The target is a TRAM domain-containing protein from a Dehalococcoidia bacterium.

Target sequence: MEAILAAAEPYEIHGTRFFRIAWVTADDPDKVSQGRVAREGMYANPQPGDRVEIRVLLGVIDSVTKVEPAKDV

Starting nanobody, numbered sequentially: QVQLVESGGGLVQAGGSLRLSCAASGSTSRIRAMGWYRQAPGKQRELVAVIFNSGYEFYADSVEGRSTISSDNAKNTVYLQLSSLKPEDTAVYYCNAIVRFRRPLSPAYNYWGQGTQVTVSS

A model of the two together, with the target as the first chain:
């Protein structure tokens, strides 16, 4: 799903490293979504305002990738 | 467009408190989240706290228990109360606003203020 990253914070649970993230989507602009992703599924140096693609598998965030601004226009 | 103006920074003794304010103006009805970030010299900008239009609050671990973010939606203003300040909290504090984005991507969907300096002396 396509989203704007609103916050990302690294943290650790039982020796496993995660990011705690929050985002806003175009399809549900009044709802803030939050979740966590393994460190390996997150791109380097996440910043607020980054446009991202969030991939969910089986109810779990599998990966978050940074999306470049519209290049086909 | 959204304009953000920070205030409330300054010099404070360790253990002291400050309240930062960020006033938003312009097309503020589209704001979905406002937050505070900070950057010390030679370091990357890091999260401090974010408040969402739903009222949900998100804090960095480094300031949890020592900070409170709040909003006055009637004034389009977000506040960050900092307490038990340490020299490590010295940084420029930036206000950020996330607005609803569209497809194709609009020219701007996040906005930053100019920053306010917080200096904590020992």
């Amino acid at each position: 799903m396509e989203a704007i990253l609103a916050a990302a914070e690294p943290y650790e649970i039982h020796g496993t490293r995660f990011f705690r993230i929050a985002w806003v989507t175009a399809d549900d602009p009044d709802k803030v979504s939050q979740g966590r992703v393994a460190r390996e599924g997150m791109y380097a140096n996440p910043q607020p305002g980054d446009r991202v693609e969030i991939r969910v598998l089986l109810g779990v965030i599998d990966s978050v990738t940074k999306v470049e601004p519209a290049k086909d226009v | 467009q959204v304009q953000l103006v920070e205030s409330g920074g300054g010099l404070v003794q360790a253990g002291g408190s400050l309240r930062l304010s960020c006033a938003a103006s312009g097309s503020t009805s589209r704001i979905r989240a406002m937050g505070w970030y900070r950057q010390a010299p030679g370091k990357q900008r890091e999260l401090v706290a974010v408040i969402f239009n739903s009222g949900y609050e998100f804090y960095a671990d480094s300031v949890e228990g020592r900070s409170t973010i709040s909003s006055d939606n009637a004034k389009n203003t977000v506040y960050l109360q900092l307490s038990s300040l340490k020299p490590e909290d010295t940084a420029v504090y930036y206000c950020n606003a996330i607005v609803r984005f569209r497809r194709p991507l609009s020219p701007a969907y996040n906005y930053w203020g100019q920053g306010t300096q917080v200096t904590v002396s020992s």

All structures described here, and every gain, loss or tie in binding, are computed estimates rather than measurements.

## Candidate 1

The nanobody changes Y56M, F58Y and R100H together leave predicted binding about the same. In CDR2, Y58 adds hydrogen bonds to target E9 and R20, while M56 gives up one to target Q34. In CDR3, H100 rests on target P29 as arginine did. Gains and losses may cancel, and the starting design remains the current lead.

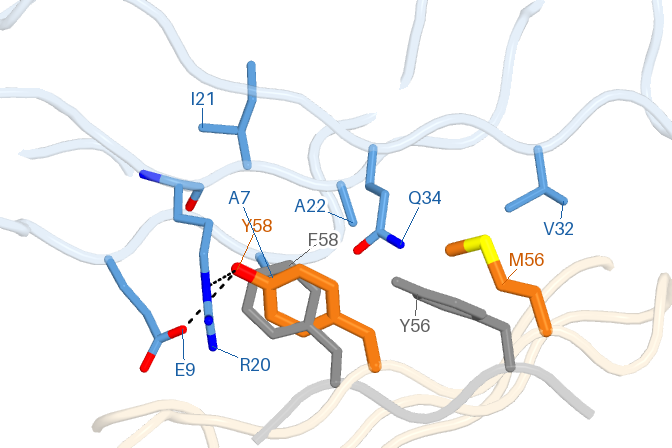
F58Y and Y56M near target E9, R20, V32 and Q34, with old side chains gray, new ones orange and the target blue. In every panel, a dashed line is a polar contact in that particular model; a bond that most other predictions lack is treated as absent in the text.

## Candidate 2

F101P and S106L, both in CDR3, are predicted to destabilize the complex and are dropped. F101 lies against target A3, I4, T25 and A26, whereas S106 has no stable contact. Losing the aromatic ring could matter, but the model cannot place this variant reliably, so the cause is uncertain.

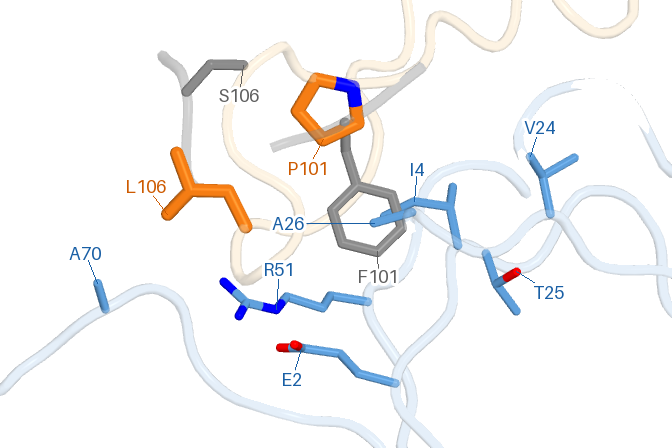
F101P and S106L overlaid on the earlier pose, near target I4, T25 and A26.

## Candidate 3

With R100N and R103A, predicted binding holds steady. N100 leaves target P29 and only grazes I4, and A103 loses the salt bridge to target E2. Neither arginine appears essential, and the current lead stays.

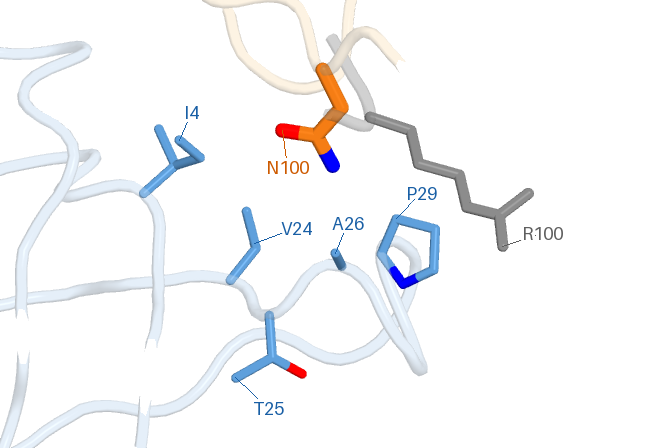
R100N beside target I4, V24, A26 and P29.

## Candidate 4

The CDR2 pair F52N and N53G is predicted to diminish binding sharply. F52 covers a nonpolar patch of target A6, A22 and V32, while N53 has no lasting contact. A small polar amide would cover that patch poorly, though the glycine may also contribute and no dependable pose emerges. Both are discarded.

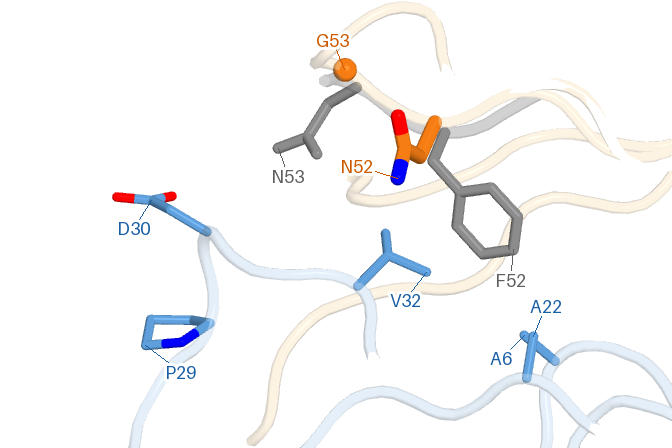
F52N and N53G overlaid on the earlier pose, near target A6, A22 and V32.

## Candidate 5

Combining R100N, R103A and Y109D has no clear effect on predicted binding. All three CDR3 positions disengage, including 109, where tyrosine touched target I4 and hydrogen-bonded to the G49 backbone. New contacts from binder L105 and P107 to target R51 and P69, respectively, may compensate. The current lead is unchanged.

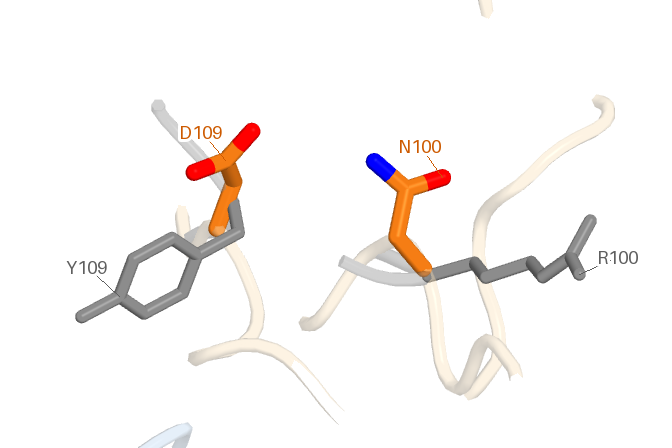
Y109D and R100N, with the old binder overlaid on the new pose and no target residue close enough to draw.

## Candidate 6

Y109F alone is predicted to be neutral and is not adopted. The ring stays on target I4 and now meets R51, but the hydrogen bond to the G49 backbone disappears. The tyrosine hydroxyl therefore seems dispensable.

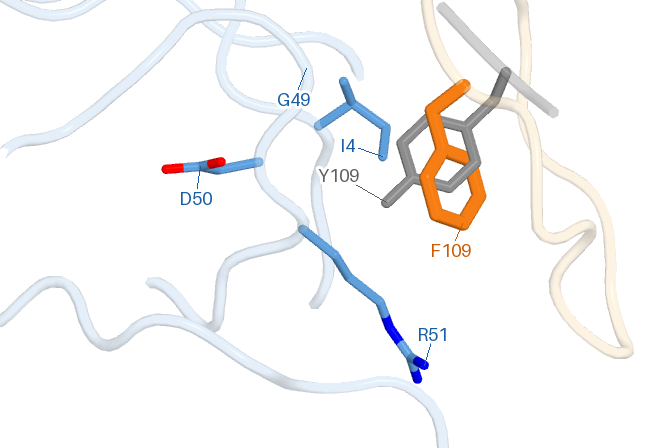
Y109F among target I4, G49, D50 and R51.

## Candidate 7

N53R and A108G are predicted to stabilize the complex, and this candidate becomes the current lead. Where N53 made no regular contact, R53 just reaches target D30, so charge attraction may help. Position 108 in CDR3 has no steady contact before or after. These sparse contacts do not settle which change is responsible.

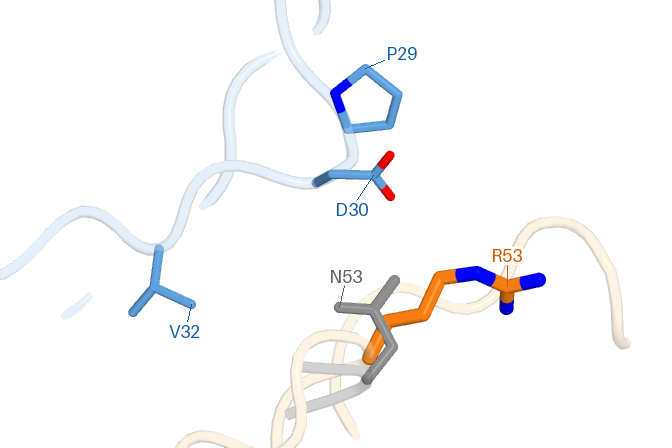
N53R near target P29, D30 and V32.

## Candidate 8

Predicted binding is weaker with R32K, Y56P and Y109R, so none is kept. In CDR1, K32 preserves contact with target V24 and P29 and forms a salt bridge with D30. However, P56 loses the tyrosine's packing on target V32 and its hydrogen bond to Q34, and R109 leaves target I4. The two lost rings are plausible causes, although neither is isolated.

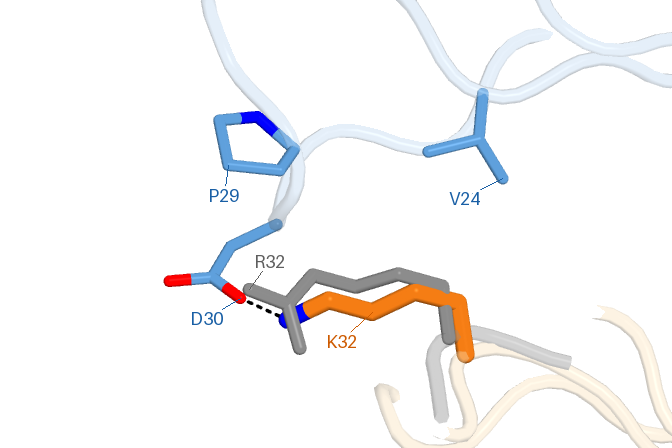
R32K beside target V24, P29 and D30.

## Candidate 9

Carrying F52H, F58N and P104I, the nanobody is far less likely to bind, by the model, and the current lead stands. F52 covers target A6, A22, V24 and V32, and F58 spans target A7, E9 and R20 through A22. P104 in CDR3 has no persistent contact. The variant's pose is unreliable, but as in candidate 4, a large loss accompanies a more polar residue at 52, suggesting that this surface needs nonpolar cover.

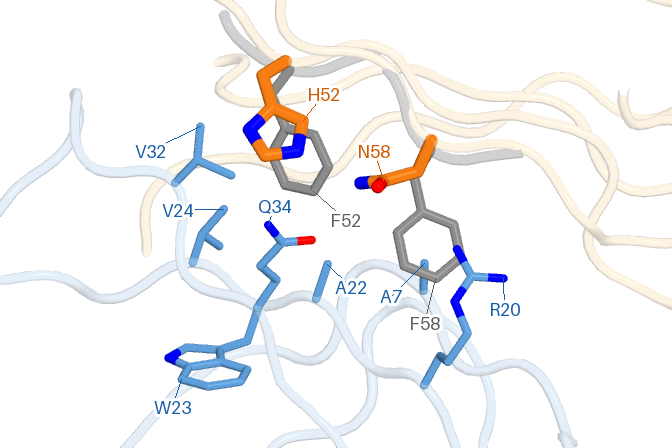
F58N and F52H overlaid on the earlier pose, near target A7, R20, A22 and V32.

## Candidate 10

Y59T and L105Y make little difference to predicted binding and are set aside. In CDR2, Y59 only brushes target R20, and T59 hydrogen-bonds to it through the backbone, which needs no particular side chain. In CDR3, Y105 keeps leucine's contact with target R51 and adds E2, without evident benefit.

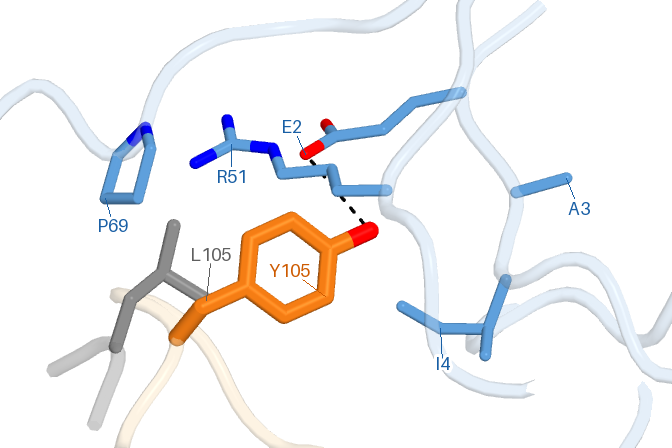
L105Y near target E2, I4, R51 and P69.

## Candidate 11

Together, Y56F and L105G are predicted to boost binding, giving a new current lead. F56 retains the packing on target V32 and Q34 without the hydrogen bond to Q34, while G105 withdraws to light contact with target R51 and P69. The ring may matter more than its hydroxyl, and glycine may let CDR3 settle differently, but the two effects cannot be separated.

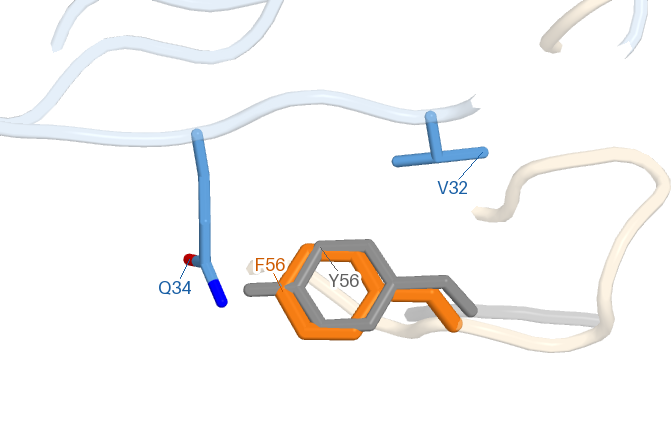
Y56F against target V32 and Q34.

## Candidate 12

Predicted binding is stronger with R100V, which is carried forward. In the current lead R100 has no stable contact, whereas V100 nestles against target I4, A26 and P29. Nearby, binder R102 gains a hydrogen bond to the target's D27 backbone and a salt bridge with D28. A compact hydrophobic side chain appears to suit this nonpolar site better than the arginine, histidine or asparagine seen earlier.

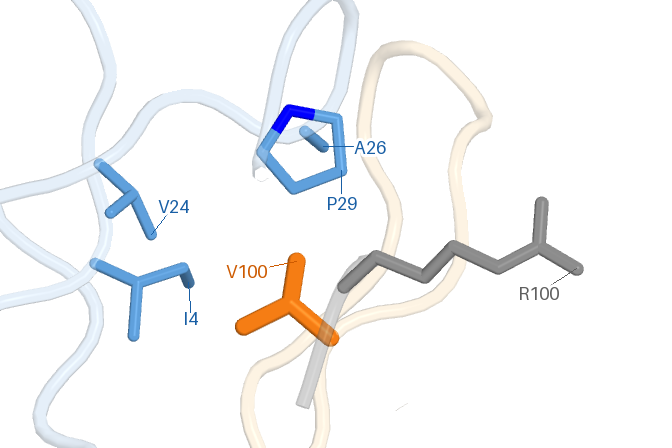
R100V among target I4, V24, A26 and P29.

## Candidate 13

F101P and S106L, now applied to the V100 design, are predicted to diminish binding and are left out. F101's light touch on target A26 vanishes, and position 106 moves from skimming target I4 and A26 to skimming R51. Binder R102 also loses its contacts with target D27, D28 and P29, so a shift of the loop may explain the decline.

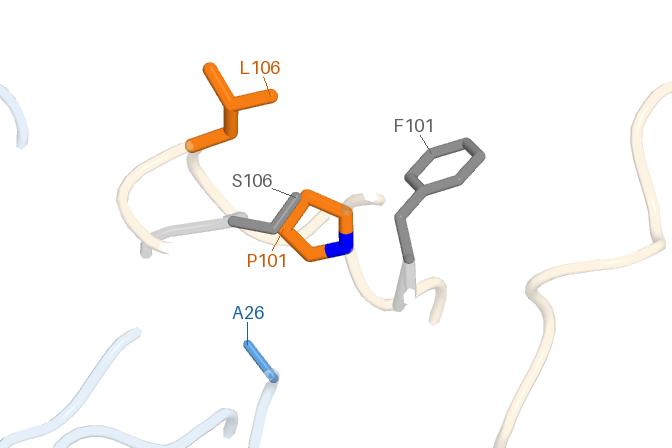
S106L and F101P near target A26.

## Candidate 14

With R32N, I98L and S106L, the nanobody is more likely to bind, by the model, and becomes the current lead. N32 trades arginine's salt bridge with target D30 for a hydrogen bond and leaves P29. In CDR3, L98 stays on target A6 but releases P48, and L106 makes only glancing contacts. Elsewhere, binder R53 settles against target D30, V100 reaches target V24, and G108 pairs backbone to backbone with target G49. The gain may come from this wider adjustment, and no single change can be credited.

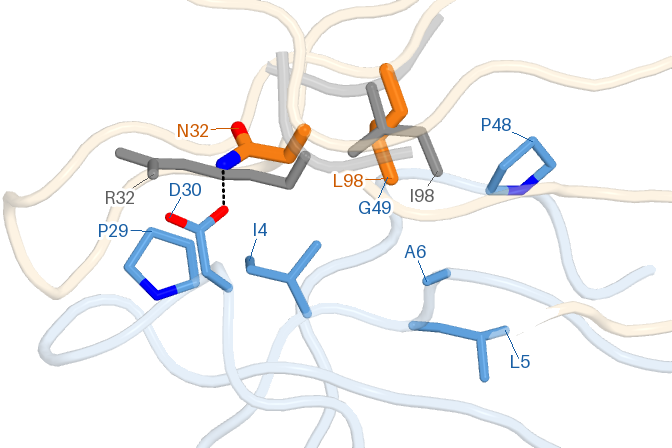
I98L and R32N near target A6, P29, D30 and P48.

## Candidate 15

R30S, F101P and N110A produce no appreciable shift in predicted binding, so the current lead is retained. Position 30 in CDR1 stays out of contact, and P101 grazes target A26 as phenylalanine did. A110 loses a hydrogen bond to the target's P48 backbone, perhaps offset as framework W112 moves against P48. Proline at 101 is tolerated here, even alongside L106, so its effect seems to depend on context.

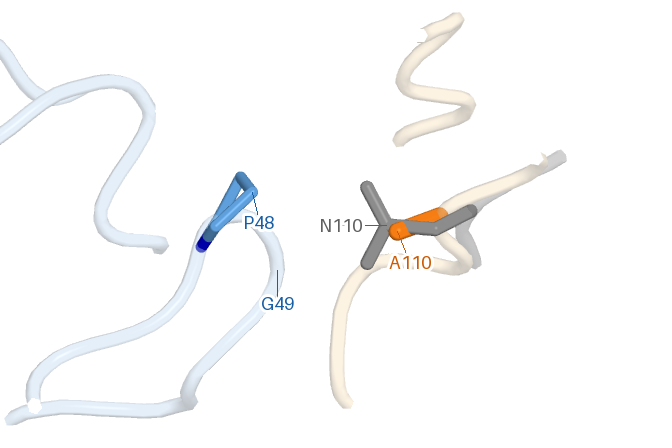
N110A beside target P48 and G49.

## Candidate 16

On its own, R30S leaves predicted binding essentially where it was and is not retained. Neither arginine nor serine engages the target steadily, consistent with a position outside the interface.

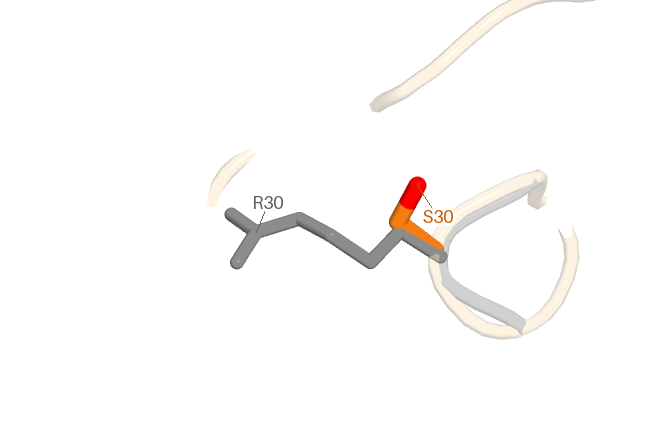
R30S, with no target residue close enough to draw.

## What the target wants

Candidate 14 is the best design overall, with a confidently modelled interface and much stronger predicted binding than the start. It carries R32N, N53R, Y56F, I98L, R100V, L105G, S106L and A108G.

Final nanobody: QVQLVESGGGLVQAGGSLRLSCAASGSTSRINAMGWYRQAPGKQRELVAVIFRSGFEFYADSVEGRSTISSDNAKNTVYLQLSSLKPEDTAVYYCNALVVFRRPGLPGYNYWGQGTQVTVSS

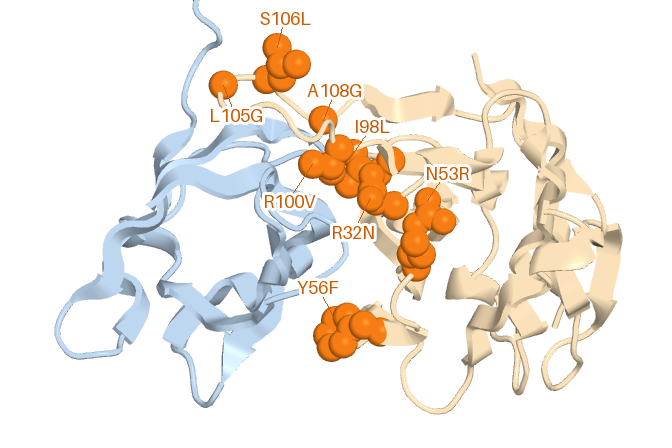
The final complex, with the target pale blue, the binder pale orange and side chains that differ from the start as orange spheres.

The predictions favor nonpolar cover of the target's strands. Aromatic CDR2 residues carry much of it: F52 on target A6 and V32, F56 on V32 and Q34, and F58 across A7, E9 and R20 through A22. CDR3 adds aliphatic side chains, with L98 on target A6 and V100 against I4, V24 and P29. Valine at 100 is the only improvement traced to a single change.

Around this core, the model favors hydrogen-bond donors and positive charge at the target's acidic loop, where binder N32, R53 and R102 converge on D30. Glycines at 105 and 108 fit as well, their backbones bonding to target R51 and G49, respectively.

The changes to avoid, by these predictions, are polar replacements for F52, a small polar residue at 58 and proline at 56, although each was tested only alongside others. Proline at 101 is risky in some backgrounds, while R30, R103 and the hydroxyl of Y109 appear expendable.